A lone glutamate stood out in the site studied here, the only charged residue in a lining made mostly of aromatic and aliphatic side chains. The site belonged to a polyketide cyclase from Pseudomonadota, and the binder designed against it was a nanobody. All structures were computed, and the effect of each replacement was inferred from those predictions rather than measured.

Target sequence: MKEETTFDFNMSALRVWSLISDLRGYARWHPIYRIAGDAERGAEMDVTWLLFKGDRKMTTQMVINRLTKPQLIGWQMGVKGFLTFDERYEIEPIANGVSIHHSVECRGIIGGLVGRMMRKGLRRTMRVQDAAFLALLRRQSRLPGRSMRHHRRPIKPPPPPPGAAND

Starting nanobody sequence: QVQLQESGGGLVQAGGSLRLSCAASERLDEGYVMGWYRQAPGKEREFVATIPRNGTAVYADSVKGRFTISRDNAKNTVYLQMNSLKPEDTAVYYCAAIQILLMAAVIYWGQGTQVTVSS

The two are predicted to dock like this:
């Protein structure tokens, strides 16, 4: 069983990659995961799940099983052979930015059964995660794009960005 | 936090029957899948049977038609009725509760109960 979502955003693939692959940085935006490791292929690390707005926590293991900069990052959780969840993000360049593909695949001897049981909950959780990542992308795109050290002549005066702050 | 207590193992002759029980320390909701696994000496732990709170039991091919998993929700207990036992069913049988957490699984294991089938 596989659940997937797709959304587009006007941002370079490398910029999106820098955000989604910063696993320790999930603490700043991700509604559920707190990840104690860096993205390296084959790396095993702790992931802490924030349940009920953080009133309850649980720590499990995940293994990075997909890592192709700047296109693909993925990890596996669960028990090999019996029940695993493969989560991944795929970043596809398009004419005006990227298309971001998010998927979770439930596999193993009982994977079909468990996947059917949790389908609605999984869809809801994926929507919450995608909304949070999209909000992060919007915040990052609203920050002035100025480089303190990289400018073309003439140098532009100080900000602000147009409009009121969102979030 | 979830604690599982197995019982009902023992020595039985081939062709005989045993019934295993697994009591959970607390009521497990729809987010849990209860089941039985076994590990023979020198082999990896393998799936035997599982039963969701609401739904159809699932069996390993090697035990279909001989084993029946059931549950008593009032007692927070799952059972494994093992009929037509064979020497190759000799193993430590483990109860497991698999908590499905959004996009992950956490497994709680019992201590195991020995089943020995003599020829």
């Amino acid at each position: 069983m596989k659940e997937e979502t797709t959304f587009d955003f006007n941002m370079s693939a490398l910029r999106v990659w820098s955000l989604i692959s910063d696993l320790r940085g999930y603490a700043r935006w991700h509604p559920i995961y707190r990840i104690a490791g860096d993205a390296e292929r084959g790396a095993e690390m702790d992931v802490t799940w924030l349940l009920f707005k953080g009133d309850r926590k649980m720590t499990t293991q995940m293994v990075i099983n997909r890592l192709t900069k700047p296109q693909l990052i993925g990890w596996q959780m669960g028990v090999k052979g019996f029940l695993t969840f493969d989560e991944r993000y795929e970043i596809e360049p398009i004419a005006n930015g990227v298309s971001i593909h998010h998927s979770v695949e439930c596999r193993g001897i009982i994977g079909g059964l468990v996947g059917r049981m949790m389908r609605k909950g999984l869809r809801r959780t994926m929507r919450v995660q995608d909304a949070a990542f999209l909000a992060l992308l919007r915040r990052q795109s609203r920050l002035p794009g100025r480089s303190m050290r990289h400018h073309r002549r003439p140098i532009k005066p100080p900000p602000p960005p147009p409009g009121a702050a969102n979030d | 936090q979830v604690q599982l207590q197995e019982s009902g193992g023992g020595l039985v002759q081939a062709g005989g029957s045993l019934r295993l029980s697994c009591a959970a320390s607390e009521r497990l909701d729809e987010g849990y899948v209860m089941g039985w696994y076994r590990q023979a000496p020198g082999k990896e732990r393998e799936f035997v049977a599982t039963i969701p709170r609401n739904g159809t039991a699932v069996y390993a091919d090697s035990v279909k038609g001989r084993f029946t998993i059931s549950r008593d929700n009032a007692k927070n207990t799952v059972y494994l009725q093992m009929n037509s036992l064979k020497p190759e069913d000799t193993a430590v049988y483990y109860c497991a509760a698999i908590q499905i957490l959004l996009m992950a699984a956490v497994i709680y294991w019992g201590q195991g109960t020995q089943v020995t089938v003599s020829s």

Numbering ran sequentially along each chain and followed no antibody scheme. In the starting model, the nanobody's third binding loop, CDR3, laid a hydrophobic stretch from Ile100 to Ile107 into the site, with Met103 reaching the target's glutamate, Glu87. Residues from CDR1, CDR2 and the framework covered a neighboring patch around target Phe82, Ile110 and Leu113. Each round began from the best design so far, called the parent sequence.

The first round changed proline 52 to phenylalanine in CDR2, a replacement predicted to stabilize the complex. Proline had touched only target Leu113, whereas the phenyl ring also lay against Ile110, Val114 and Met117. These residues formed a greasy surface along a helix and the loop before it, and broader coverage of that surface probably explained the gain. Nanobody Thr50 and Ile98 also met target Phe82, although a few contacts elsewhere were lost. Phe52 was carried forward.

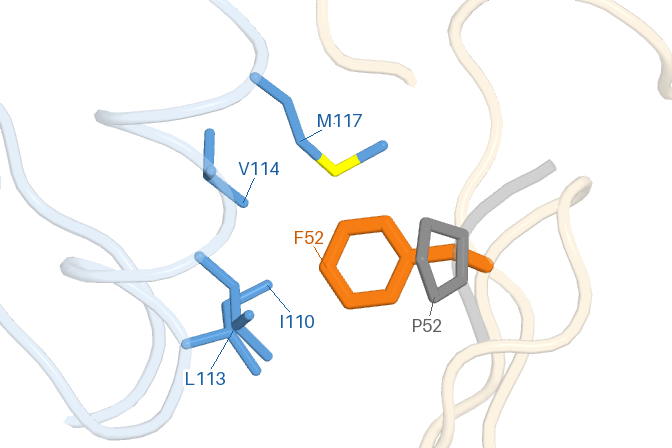
Proline 52 (old side chain, gray) to phenylalanine (new side chain, orange), with target Ile110, Leu113, Val114 and Met117 in blue. The close-ups each come from a single predicted structure, whose polar contacts are dashed; the text follows the consensus of the predictions, so the two can differ.

Round two combined asparagine 54 to glycine in CDR2 with methionine 103 to arginine and alanine 104 to glycine in CDR3. The calculation showed no clear preference, so the parent sequence stayed. Position 54 made no lasting contact in either form. Arg103 kept hydrophobic contacts with target Trp49, Val104 and Leu122, while its charged tip formed a salt bridge with Glu87 and hydrogen bonds to Thr125 and Gln129. The nanobody's Gly104 only grazed its surroundings, where alanine had rested on target Trp49. Gains and losses may have cancelled, but this round could not separate them.

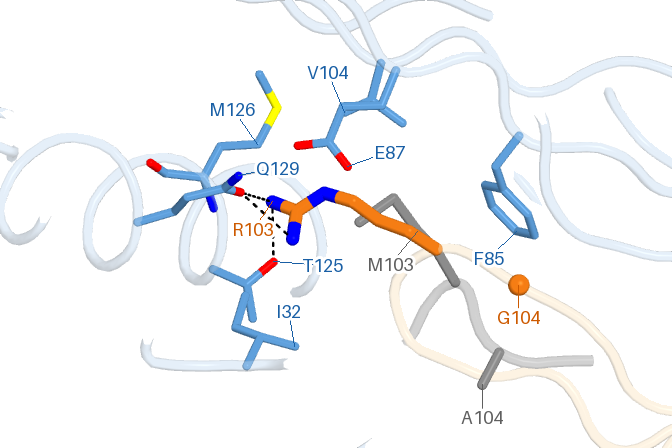
Methionine 103 to arginine and alanine 104 to glycine, with target residues including Phe85, Glu87, Thr125 and Gln129.

Changing valine 58 to tryptophan in CDR2 was disfavored by the calculation in round three, and valine was retained. It had brushed target Ile109, Ile110 and Leu113, while tryptophan settled against Leu113 alone. The contacts did not clearly explain the loss, though the large indole may have been awkward to accommodate there.

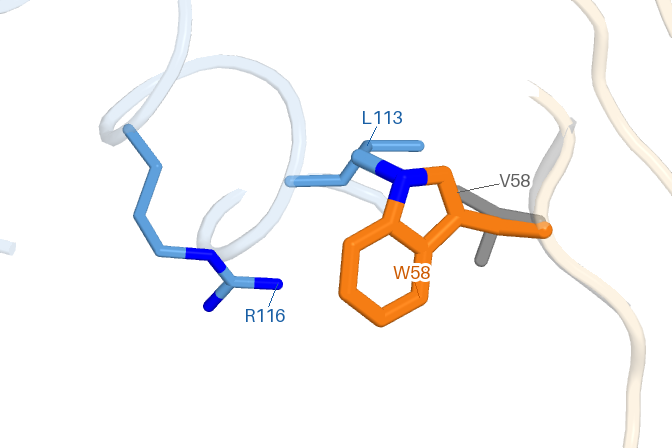
Valine 58 to tryptophan beside target Leu113 and Arg116, with the earlier nanobody laid onto the new pose.

In round four, asparagine 54 to methionine left the predicted stability about the same and was not kept. Neither side chain held a consistent contact with the target. Added hydrophobicity generally helps only when there is a surface to bury it against, and this CDR2 position apparently offered none.

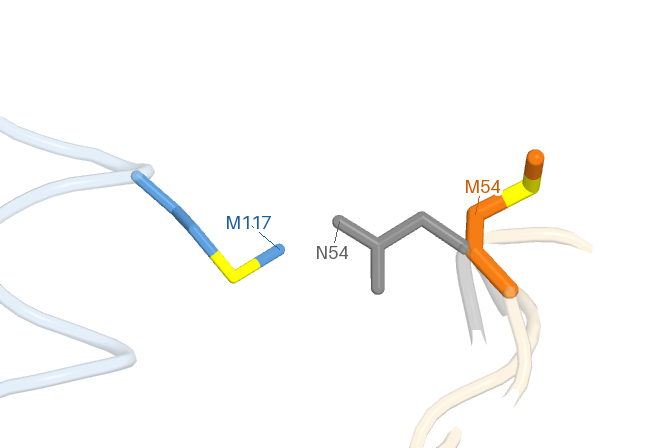
Asparagine 54 to methionine, shown with target Met117.

Round five changed isoleucine 107 to arginine, toward the end of CDR3, and the calculation favored it. In the parent sequence, Ile107 no longer touched the target reliably. Arginine lay against Val79 in a target loop, while nanobody Ile100 lost its contact with target Met118. No salt bridge appeared, so the benefit may have come from arginine's long hydrocarbon stem, which can cover a nonpolar neighbor and leave the charge in water. Arg107 joined the parent sequence.

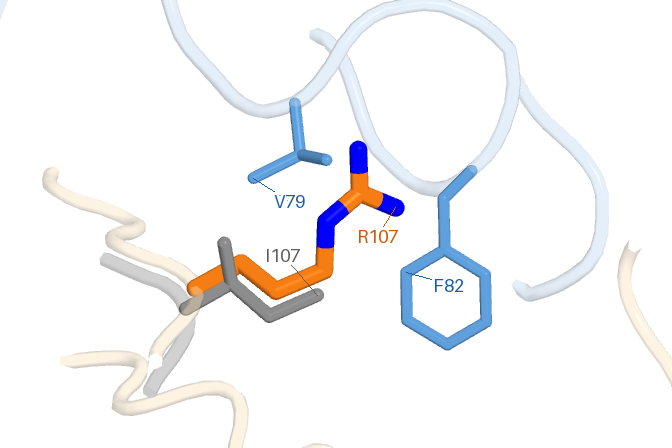
Isoleucine 107 to arginine, with target Val79 and Phe82.

Alanine 104 to serine, in round six, was essentially neutral in the calculation. Alanine at this CDR3 position had touched target Trp49 and Met58. Serine kept the Trp49 contact and added a hydrogen bond to the backbone of target Gly78. Nearby, nanobody Ile100 gained target Val114 and Met118, but nanobody Leu101 and Leu102 both lost target Leu51. A hydroxyl must give up water to form a buried hydrogen bond, which may have made this an even trade. The parent sequence was unchanged.

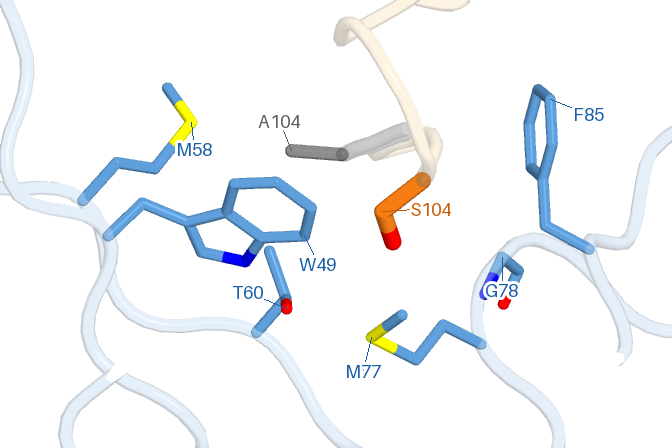
Alanine 104 to serine, with target residues including Trp49, Met58 and Gly78.

Round seven changed alanine 104 to tryptophan, which was predicted to destabilize the complex greatly and was discarded. The nanobody could no longer be placed with confidence, so no new contacts could be read. Alanine had sat close against target Trp49 and Met58, and there was probably no room for an indole.

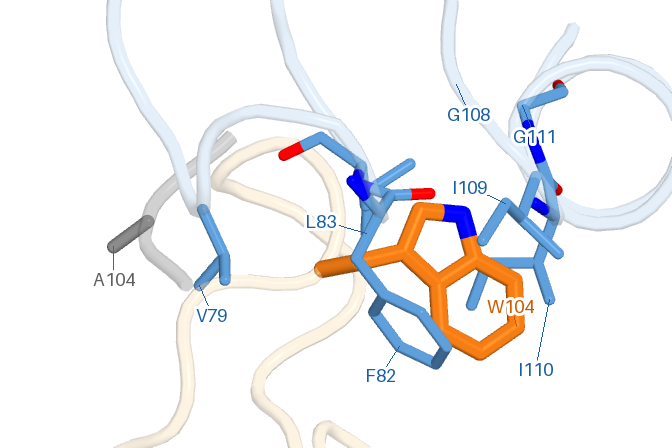
Alanine 104 to tryptophan, with the variant laid onto the earlier pose and target residues including Val79, Phe82, Leu83 and Ile110.

With methionine 103 to phenylalanine in round eight, predicted stability hardly moved, and the parent sequence stood. The ring kept methionine's target partners, Trp49, Phe85, Val104 and Leu122, and added Met77, Glu87, Thr125 and Met126. The pocket evidently had space for an aromatic group, yet touching more residues brought no clear advantage. Perhaps burying the target's carboxylate beside a nonpolar ring offset the fuller packing.

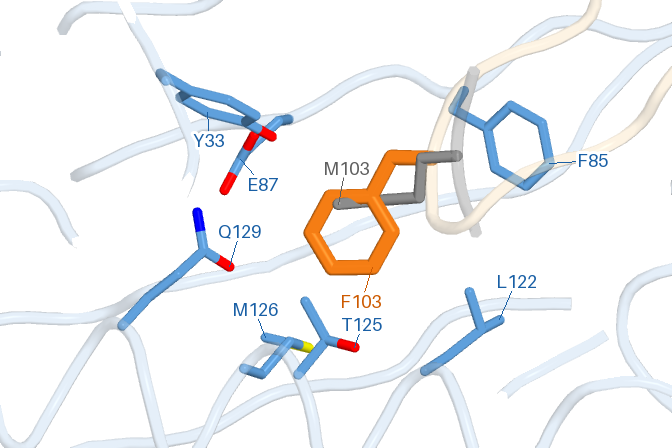
Methionine 103 to phenylalanine, with target residues including Phe85, Glu87, Leu122 and Met126.

Round nine changed isoleucine 100 to tryptophan in CDR3, and the calculation strongly disfavored it. Isoleucine had rested on target Leu83. Tryptophan instead met Phe82, Ile110 and Val114, and the nanobody shifted on the target. Its framework residues Tyr37 and Glu44 made new polar contacts with target Lys80, but its Phe52 came away from target Leu113, Val114 and Met117. The bulky ring seemed to have won its own contacts at the expense of the packing on that helix. Ile100 stayed.

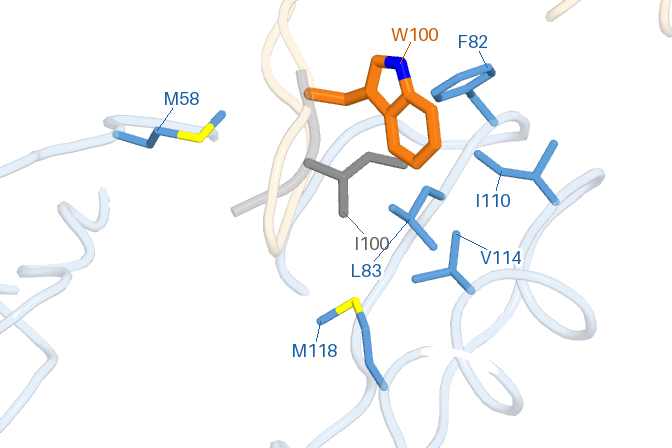
Isoleucine 100 to tryptophan, with target residues including Phe82, Leu83, Ile110 and Val114.

In round ten, threonine 50 to glutamate in CDR2 was predicted to destabilize the complex severely and was dropped. Both side chains touched target Phe82, which lost its contact with nanobody Phe47 and gained one with nanobody Val33. That small exchange hardly accounted for so large an effect. A likelier cause was the cost of holding a negative charge against a nonpolar patch without a compensating partner.

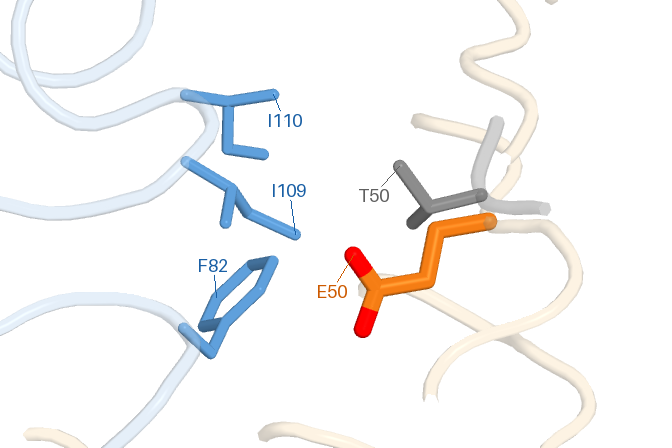
Threonine 50 to glutamate, with target Phe82, Ile109 and Ile110.

Round eleven tried methionine 103 to arginine alone, and the calculation neither favored nor disfavored it. Arginine preserved methionine's contacts with target Trp49, Phe85, Val104 and Leu122, again paired with Glu87, and hydrogen-bonded to Thr125 and Gln129. Unlike the glutamate at nanobody position 50, this charge had partners, although they may only have repaid the cost of removing it from water. The parent sequence kept methionine.

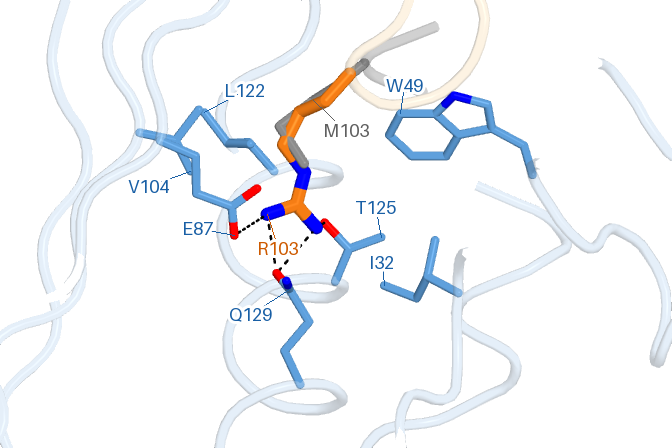
Methionine 103 to arginine, with target residues including Trp49, Glu87, Thr125 and Gln129.

Isoleucine 100 to proline, in round twelve, was heavily disfavored by the calculation and was not adopted. No reliable arrangement of the complex emerged. Proline restricts the backbone and lacks an amide hydrogen, so it may have distorted CDR3 as well as removing the side chain that had rested on target Leu83.

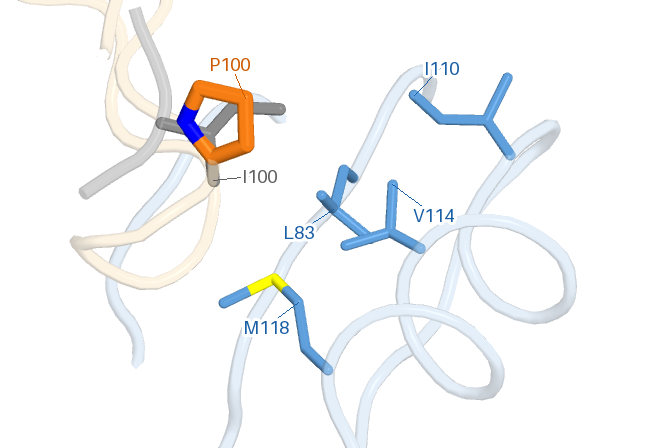
Isoleucine 100 to proline, with target Leu83, Ile110, Val114 and Met118.

Round thirteen made three replacements in CDR3: isoleucine 98 to valine, methionine 103 to phenylalanine and alanine 104 to serine. Together they were predicted to stabilize the complex, and all three entered the parent sequence. Val98 maintained the contact with target Phe82. Phe103 gave up methionine's contact with target Trp49 but added Glu87, Thr125 and Met126. Ser104 touched target Trp49 and hydrogen-bonded to the Gly78 backbone, and nanobody Ala105 gained target Leu83. The phenylalanine and serine had each been neutral alone, and the valine was never tried alone, so none could take the credit. Their small adjustments may have worked together to seat the loop better.

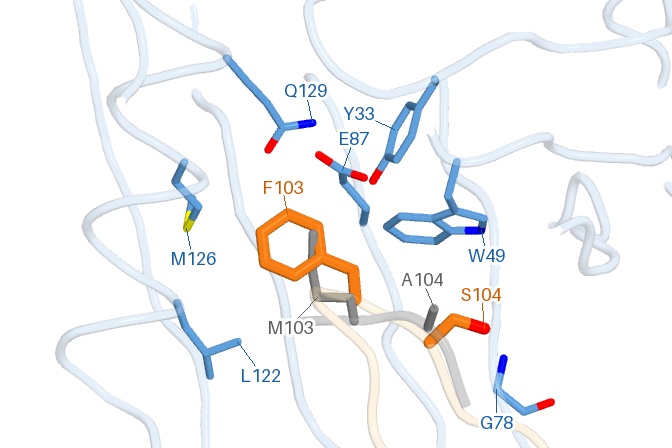
Methionine 103 to phenylalanine and alanine 104 to serine, with target residues including Trp49, Gly78, Glu87 and Met126.

Round fourteen combined valine 33 to methionine in CDR1 with phenylalanine 103 to leucine and serine 104 to leucine in CDR3. The set was predicted to destabilize the complex greatly and was set aside. Val33 had touched target Ile110, and the other two had occupied the pocket, but the variant gave no trustworthy structure for comparison. Leucine at 104 could not supply serine's side-chain hydrogen bond and may have been too large, as tryptophan seemed to be. Either of the other replacements could also have contributed.

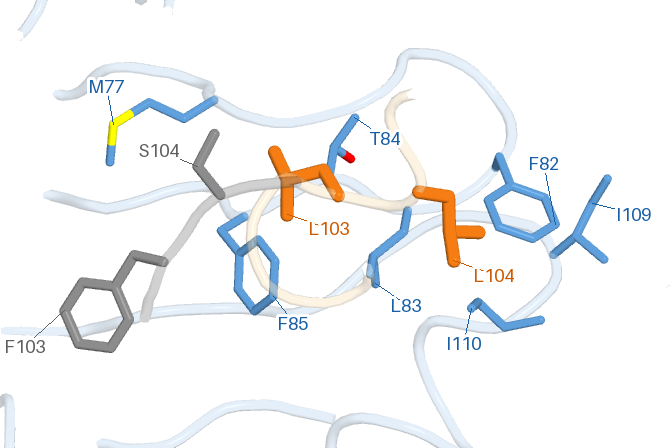
Phenylalanine 103 to leucine and serine 104 to leucine, with the variant laid onto the earlier pose and target residues including Met77, Phe82, Leu83 and Phe85.

In round fifteen, threonine 50 to leucine was strongly disfavored by the calculation, and threonine remained. It had lain against target Phe82, whereas the variant's placement was too uncertain to interpret. Since nonpolar leucine fared badly too, charge alone could not explain the sensitivity of this position. Glutamate and leucine are both longer than threonine and lack its branch next to the backbone, which suggested a tight limit on size or shape.

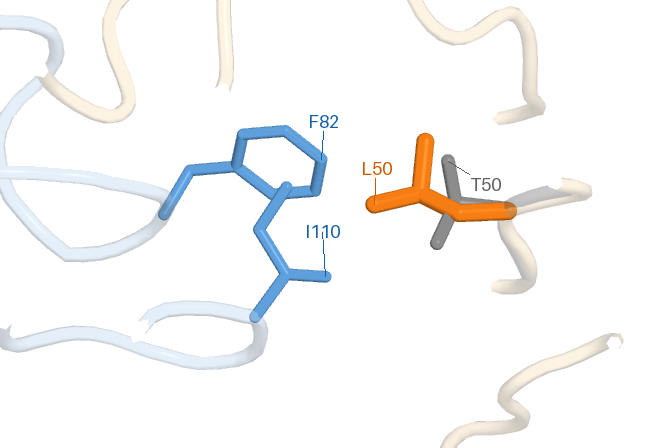
Threonine 50 to leucine, with the variant laid onto the earlier pose beside target Phe82 and Ile110.

The best design overall came from round thirteen. It carried Phe52, Val98, Phe103, Ser104 and Arg107, had a confidently predicted interface, and was favored over the starting nanobody by a wide margin.

Final nanobody sequence: QVQLQESGGGLVQAGGSLRLSCAASERLDEGYVMGWYRQAPGKEREFVATIFRNGTAVYADSVKGRFTISRDNAKNTVYLQMNSLKPEDTAVYYCAAVQILLFSAVRYWGQGTQVTVSS

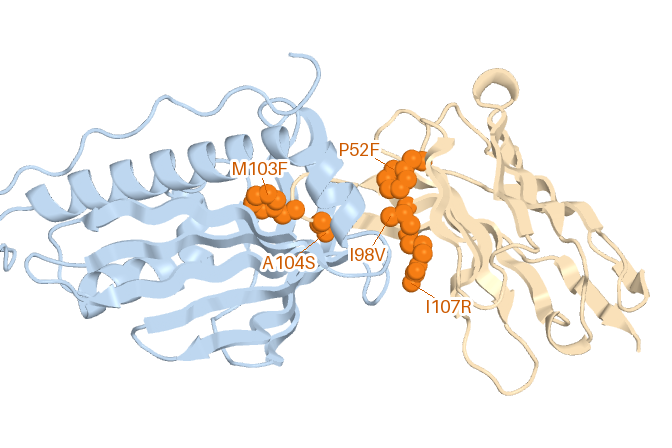
The whole final complex, with the target in pale blue, the nanobody in pale orange and the side chains that differ from the start as orange spheres.

Against this target, the predictions favored a largely hydrophobic CDR3 in the pocket, supported by CDR2 on the adjacent surface. On the nanobody, they preferred an aromatic ring at 52 to cover the target's Ile110 to Met117 surface, and arginine at 107 against target Val79. Position 103, facing target Glu87, accepted methionine, phenylalanine or arginine about equally as single choices. Position 104, beside target Trp49, suited a small residue such as alanine or serine, and the best combination joined Ser104 with Phe103 and Val98. Compact Thr50 on target Phe82 and aliphatic Ile100 on target Leu83 outperformed the alternatives tried, while position 54 appeared to matter little. The predictions argued against longer side chains at 50, bulky ones at 104, tryptophan at 58 or 100, and proline at 100.